Designing a Minibinder Against a Mannitol-Specific Enzyme IIA

Our target was the mannitol-specific phosphotransferase enzyme IIA component from Bacillota.

Target sequence: MSEILKKENIYLNCELEDKEAVIRRIGEIFVKDGYATDQYTRAMLEKEKVFNTAIGSSLAIPHGIESMKDQVLQSGIVVMTFPQGLPWGEQEIVKLVVGIAARGDEHIDILSNIATHCASEEETEKIIRSSRDEIYEFFAGV

Starting binder: MPLSKEERKKVGRKVVEEGKELSEEGLKEVMEYLDEVQKYPELRVLAVEVKAELGFDVDVPPYISEEERKEQVRKVKEVLEKAIKELLQ

Predicted starting complex, target first:
């Protein structure tokens, strides 16, 4: 698998922001690093309107709607931690946000690897207490 | 015997195929079912993988009838229940 995660795209102990601000920051990073066009930010915001990407275990996986998948240039992810919790919709609080831009079917292995490490609250808590290097090893596909 | 990573990926892809036309309400019902499945340590990785793949690959259509919703949810649950049975044996 190509390198989908750069260590510089692991942001620890992020300041409290709202969900939209976090998604827009992830979109800017995707553009800066060549993973997606600026339209992918809109794709991610549209996805949140039809699907809350908080999928349990205090984990959110913002990504774009399927119809705008052509806005992804190369597969990549951004990891952000929020140890104090971040509202993600009306009822969800998350502590780990993994933004995903994935070409073709490359999301399948990305999602499986995330699930392997974040299938419970306890596992997610371990991730958010981990160093940048440890998080890189968990999610970079080593 | 636990399912391998490749077997879990096959389950996820089959679930997405069966759930491709889920309404918003049907998707929510499947996600709630998977939330219950995730409570079991043996099943939690599969549950998260499937929730993530469904959320990723399904753009929700605006409306289906209640009978269509029930049938689509039934088909998705059937795939999951077969896989869960194999995992617990």
């Amino acid at each position: 698998m190509s390198e989908i995660l750069k260590k510089e795209n692991i942001y620890l102990n992020c300041e409290l922001e709202d969900k939209e601000a976090v998604i827009r920051r992830i979109g800017e990073i995707f553009v800066k690093d060549g993973y997606a066009t600026d339209q992918y930010t809109r794709a991610m915001l549209e996805k949140e309107k039809v699907f809350n990407t908080a999928i349990g275990s205090s984990l959110a996986i913002p990504h774009g709607i399927e119809s705008m998948k052509d806005q992804v240039l190369q597969s990549g992810i951004v990891v952000m931690t929020f140890p104090q919790g971040l509202p993600w919709g009306e009822q969800e609080i998350v502590k780990l946000v993994v933004g995903i831009a994935a070409r073709g079917d490359e999301h399948i292995d990305i999602l499986s690897n995330i699930a392997t490490h974040c299938a419970s609250e306890e596992e997610t808590e371990k991730i958010i207490r981990s160093s940048r290097d440890e998080i890189y090893e968990f999610f970079a596909g080593v | 015997m636990p399912l391998s990573k490749e077997e879990r990926k096959k389950v996820g892809r089959k679930v997405v195929e069966e759930g491709k036309e889920l309404s918003e309400e049907g998707l929510k019902e499947v996600m709630e079912y998977l939330d219950e499945v995730q409570k079991y340590p043996e099943l939690r990785v599969l549950a998260v993988e499937v929730k993530a793949e469904l959320g990723f690959d399904v753009d929700v259509p605006p409306y289906i009838s209640e009978e269509e919703r029930k049938e689509q949810v039934r088909k998705v649950k059937e795939v999951l229940e077969k896989a869960i049975k194999e995992l617990l044996q």

Every structure and binding outcome here was computed rather than measured.

We began with K9R and E53D. The binder's Lys9 lay against the target's Ile108 and formed a salt bridge with Asp109, while Glu53 only grazed the target. The pair was predicted to be roughly binding-neutral, so we kept the starting design. Arg9 traded the bridge for a hydrogen bond to the target's Ser112, but the binder's Lys5 picked up Asp109, perhaps compensating.

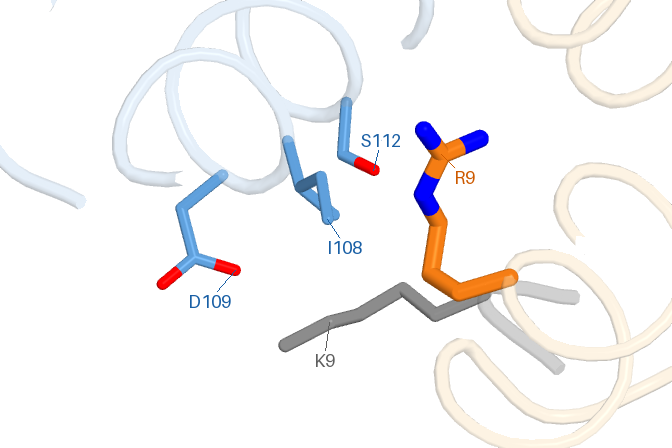
K9R beside the target's Ile108, Asp109 and Ser112, with the old side chain gray, the new one orange and target residues blue. Dashes in these pictures mark polar contacts in a single prediction; the text counts only contacts that most of the models share.

Trial 2 combined E49D, A52R and D57F. Glu49 hydrogen-bonded to the target's Ser112, Ala52 touched its Leu111, and Asp57 bonded to its His107. There was reason to expect much weaker binding. No reliable pose emerged, though a long, charged arginine plausibly suited the hydrophobic surroundings of position 52 poorly.

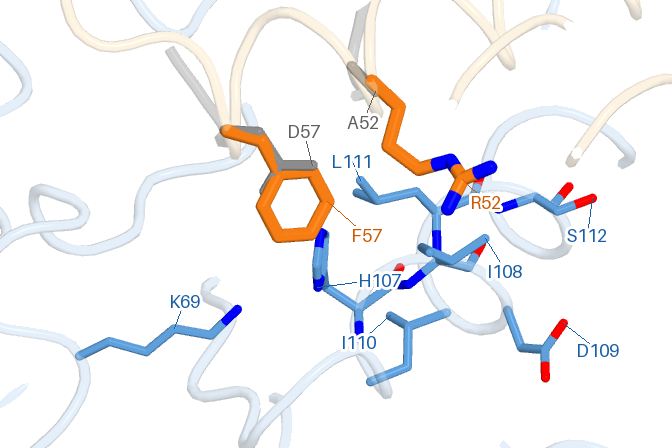
A52R and D57F overlaid on the earlier pose, near the target's His107 and Leu111.

Next came R13Y and A52M. Arg13 formed a salt bridge with the target's Asp105, and Ala52 met only Leu111. In silico, affinity was about on par with the best design so far, which stayed. Met52 reached the target's Ile55, Ile61, Ile114 and Ala115 as well, while Tyr13 lost steady contact. A gain and a loss may have cancelled.

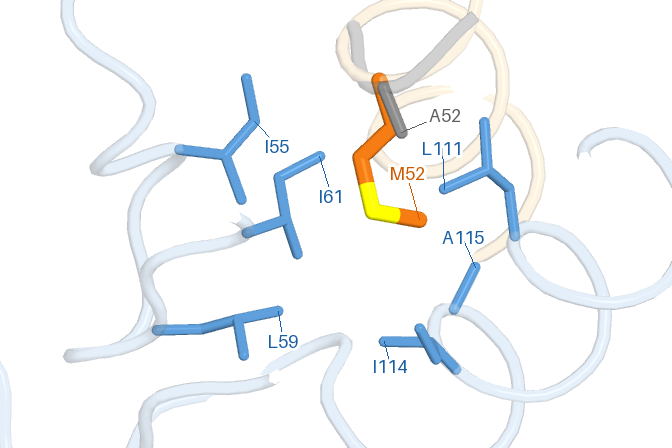
A52M among the target's Ile55, Ile61, Leu111 and Ile114.

Trial 4 paired R44Q with F56Y. Arg44 touched the target's Ala119 and Ser120 and bridged to Glu123; Phe56 nestled against its His63, Ile100, His107 and Leu111. This variant ranked higher for predicted binding, and both mutations were carried forward. Gln44 kept only Ala119. Tyr56 preserved the ring's contacts and added backbone hydrogen bonds to the target's Lys47 and His63. Those may have helped, but neither mutation was tested alone.

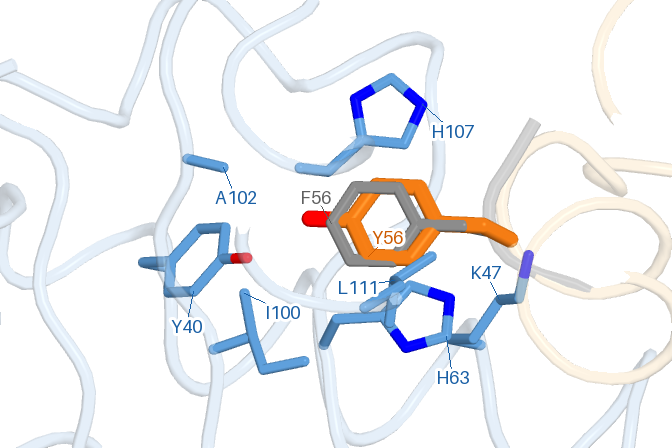
F56Y with the target's Lys47, His63, Ile100, His107 and Leu111.

We then tried E49F and Y56I, replacing the partner of the target's Ser112 and the ring beside its His63. Modelled engagement with the target was severely impaired. The binder could not be placed with confidence, perhaps because a polar anchor and a broad aromatic surface disappeared together.

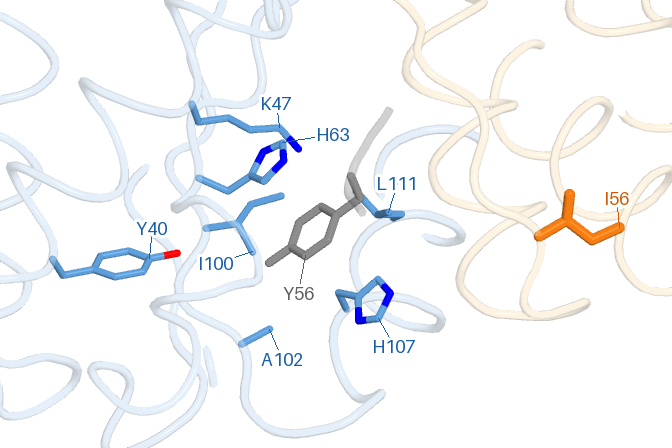
Y56I overlaid on the earlier pose, near the target's His63, Ile100 and His107.

Trial 6 made Q44N, Y56F and D57G. Gln44 touched the target's Ala119, Tyr56 occupied the His63 pocket, and Asp57 sat near the like-charged Glu66. Against the best design so far, the variant lost on predicted affinity. Asn44 and Phe56 kept their packing, though the backbone bond to His63 vanished. Glycine removed the repulsion but may have loosened the helix.

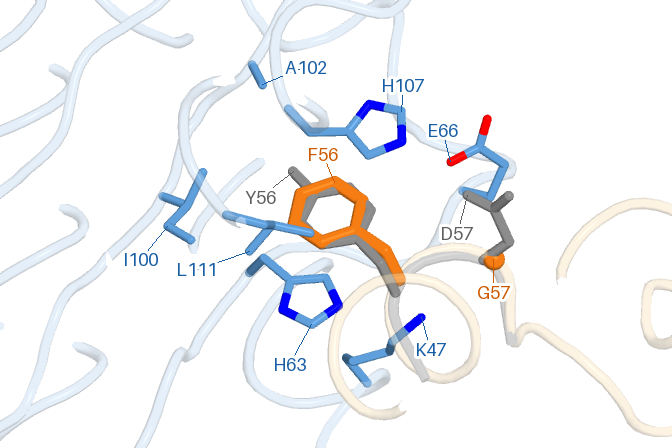
Y56F and D57G near the target's His63, Glu66 and His107.

Y56G and P61I followed, changing the pocket ring and a loop proline that rested on the target's Val50. Together they were a large loss for computed binding. Gly56 retained just a backbone bond to the target's Lys47, and Ile61 made no lasting contact. Emptying the pocket was probably costly.

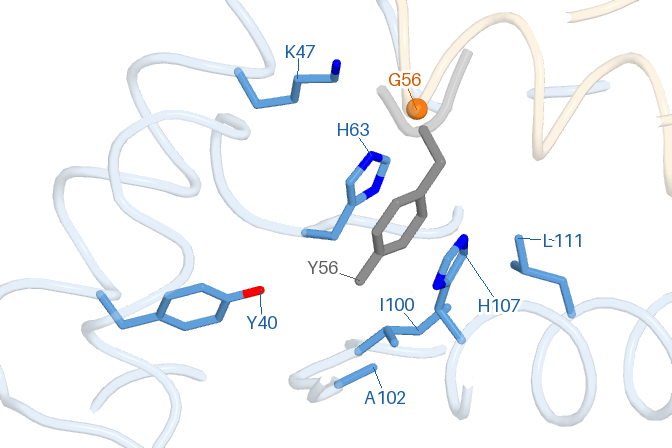
Y56G facing the target's His63, Ile100, His107 and Leu111.

Trial 8 introduced Q44E and A52P, at residues touching the target's Ala119 and Leu111, respectively. We had reason to expect far weaker binding. There was no dependable pose to inspect, but proline cannot donate a backbone hydrogen bond and may have distorted the binder's third helix.

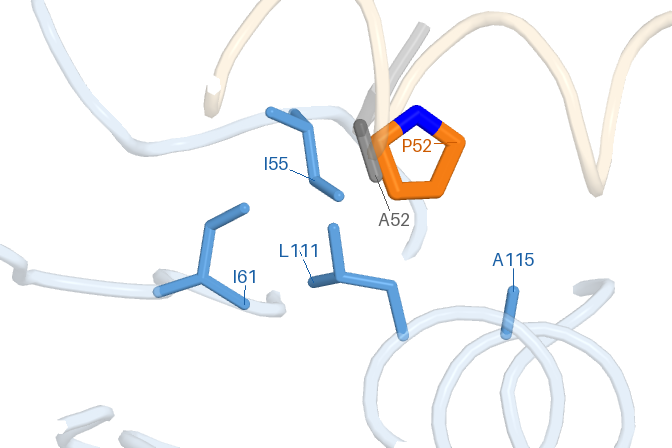
A52P near the target's Ile55, Ile61 and Leu111.

In trial 9, A52M returned with K9V. Ala52 still touched the target's Leu111, and Lys9 bridged to its Asp109. In silico, affinity declined relative to the best design so far. Met52 made the same broad hydrophobic contacts as before, while Val9 touched the target's Ile108 without a bridge. Losing that charge pair may have outweighed any packing gain.

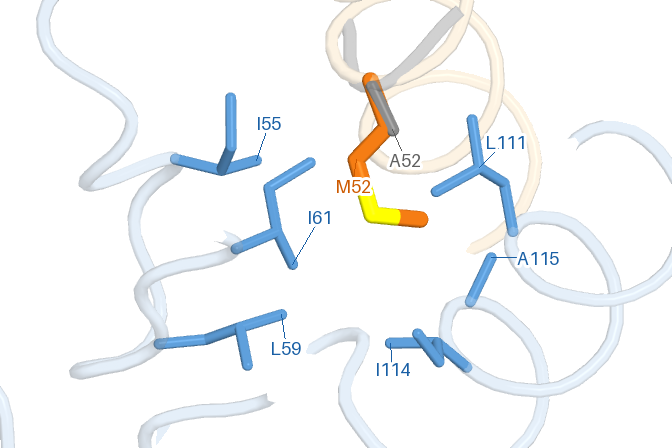
A52M against the target's Ile55, Ile61, Leu111 and Ala115.

Then came E49I and A52V. Glu49 contacted the target's Ser112 and Ala115, with Ala52 on its Leu111. Benchmarked against the best design so far, the variant ranked far lower for predicted binding. Val52 added the target's Ile55 and Ile61, but Ile49 lost Ser112. The missing hydrogen bond may have mattered, and both new side chains branch near the backbone, which helices tend to dislike.

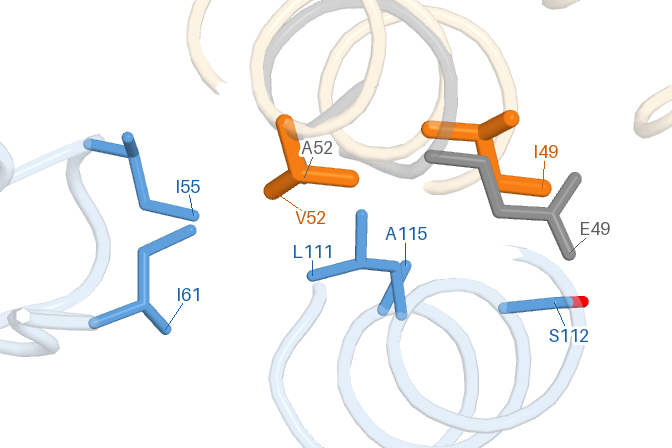
A52V and E49I by the target's Ile55, Leu111, Ser112 and Ala115.

Trial 11 combined E25T and Y56I. Glu25 had no steady target contact, whereas Tyr56 filled its pocket. Engagement was predicted to be badly impaired. Thr25 also stayed clear, and Ile56 no longer reached the target's Ile100 or made the backbone bonds. That suggested isoleucine could not stand in for a ring.

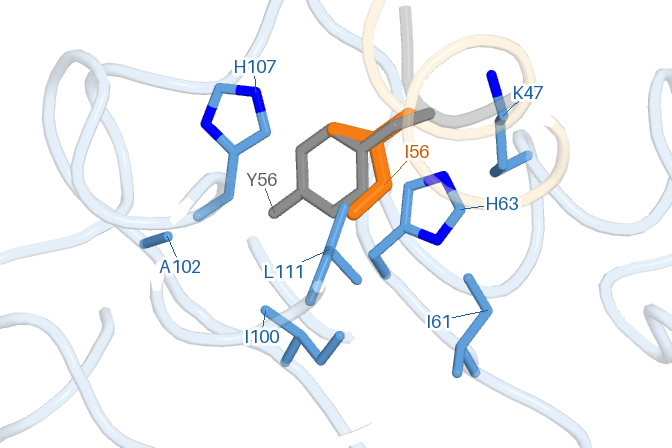
Y56I among the target's His63, Ile100, His107 and Leu111.

Next we made Q38Y, E49Q and V60A. Gln38 hydrogen-bonded to the target's Ser57 and Ala119 backbone, Glu49 bonded to its Ser112, and Val60 had no consistent partner. The variant lost heavily on computed affinity. Without a trustworthy pose we could not assign blame, although two polar anchors had changed at once.

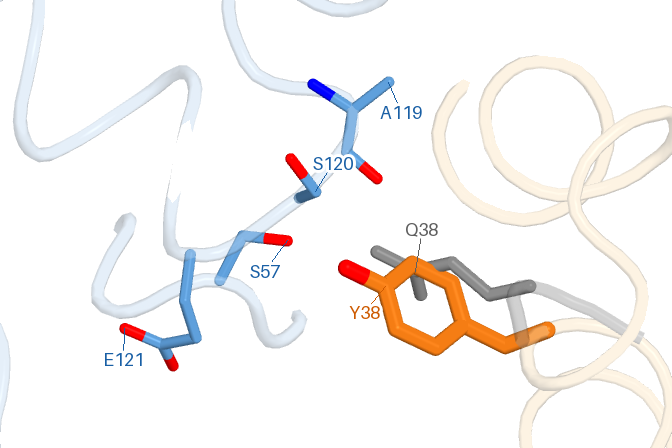
Q38Y overlaid on the earlier pose, near the target's Ser57 and Ala119.

Trial 13 brought Q38E, A52Q and D57Y, at the residues beside the target's Ser57, Leu111 and Glu66, respectively. The set was a large predicted loss for binding. Tyr57 gained contacts with the target's Glu66 and His107, but Glu38 lost its hydrogen bonds, and Gln52 put a polar group among hydrophobic residues. Glutamate lacks glutamine's side-chain donor, which could explain the lost bond to the target's backbone.

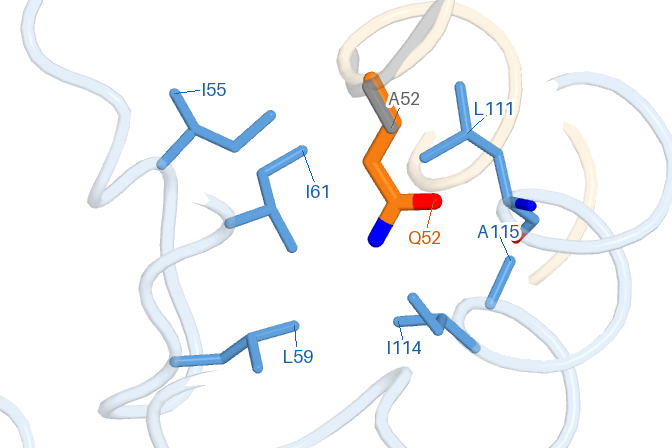
A52Q among the target's Ile55, Ile61 and Leu111.

We turned to R8K, K9F and L27F. Arg8 brushed the target's Ser112 and Thr116, Lys9 paired with its Asp109, and Leu27 leaned on its Phe51. There was reason to expect considerably weaker binding. Lys8 made no steady contact, Phe27 kept Phe51, and Phe9 touched the target's Ile108. As with valine, hydrophobic contact seemed a poor exchange for the salt bridge.

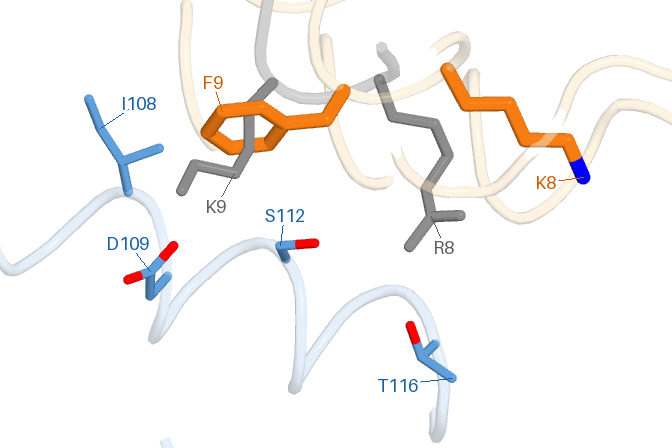
K9F and R8K near the target's Ile108, Asp109 and Ser112.

Trial 15 joined K14E, G55V and Y56F. Lys14 had no steady partner, Gly55 offered only a backbone bond to the target's Lys47, and Tyr56 sat in the pocket. In silico, affinity improved over the best design so far, and we carried all three forward. Glu14 stayed off the target and Phe56 kept the pocket packing. Val55 retained its bond, added one to the target's His63, and packed against its Phe51, Thr53 and Ile55. Covering that patch was a plausible, though unisolated, source of the gain.

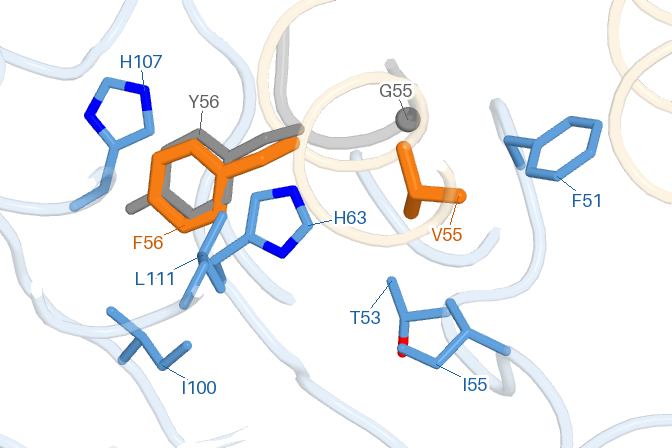
Y56F and G55V with the target's Phe51, Thr53, Ile55 and His63.

From there we tried E53F, F56Y and D57N. Glu53 skimmed the target's Ile108 and Leu111, Phe56 held the pocket, and Asp57 bonded to the target's His107 despite nearby Glu66. This variant ranked lower for predicted binding and was set aside. Phe53 packed more fully and Tyr56 kept the ring's contacts, but Asn57 lost the histidine bond, which may have outweighed relief from repulsion.

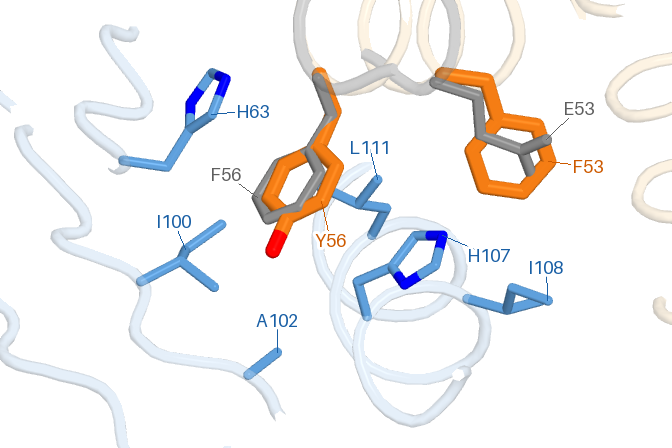
F56Y and E53F near the target's His63, His107, Ile108 and Leu111.

Trial 17 combined E24K, F56Y and P61L. Glu24 touched the target's Phe51, Phe56 remained in the pocket, and Pro61 now lacked steady contact. Modelled engagement was enhanced, and all three were kept. Lys24 and Tyr56 matched their predecessors' contacts, while Leu61 reached the target's Val50 and Phe51. That extra hydrophobic coverage may have helped, though its share was not isolated.

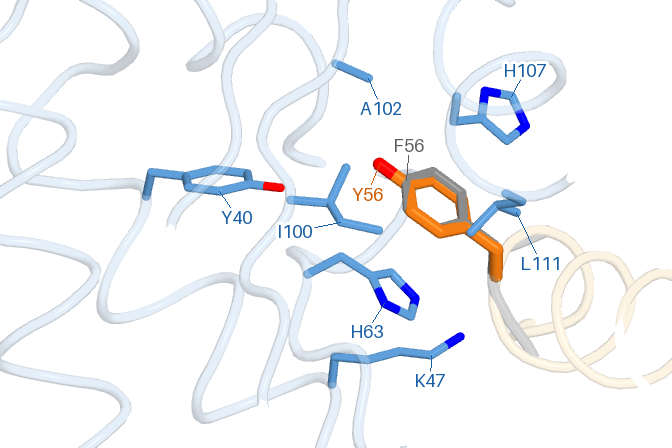
F56Y surrounded by the target's His63, Ile100, His107 and Leu111.

That gave the best design overall, carrying K14E, E24K, R44Q, G55V, F56Y and P61L. It had a confidently modelled interface and was predicted to bind far better than the start.

Final binder: MPLSKEERKKVGREVVEEGKELSKEGLKEVMEYLDEVQKYPELQVLAVEVKAELVYDVDVLPYISEEERKEQVRKVKEVLEKAIKELLQ

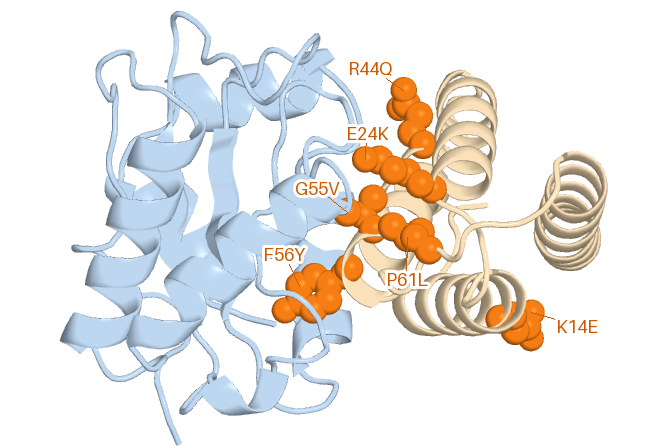
The final complex, with the target pale blue, the binder pale orange and changed side chains as orange spheres.

So what did this target want? The predictions favored an aromatic ring at binder position 56, against the target's His63, Ile100, His107 and Leu111. Either phenylalanine or tyrosine served, whereas variants with isoleucine or glycine fared badly. They also favored hydrophobic cover around the target's Val50, Phe51 and Ile55, supplied by the binder's Val55 and Leu61 alongside Leu27 and Met31.

Around that core, the predictions favored keeping the binder's polar anchors: Gln38 for the target's Ser57 and Ala119, Glu49 for Ser112, Asp57 for His107, and a positive residue at 9 near Asp109. At binder position 52, alanine sufficed and methionine appeared tolerable, while variants with proline, valine, glutamine or arginine ranked far lower. Because mutations always came in groups, these preferences remained inferences, but they argued against trading a polar anchor simply for more hydrophobic contact.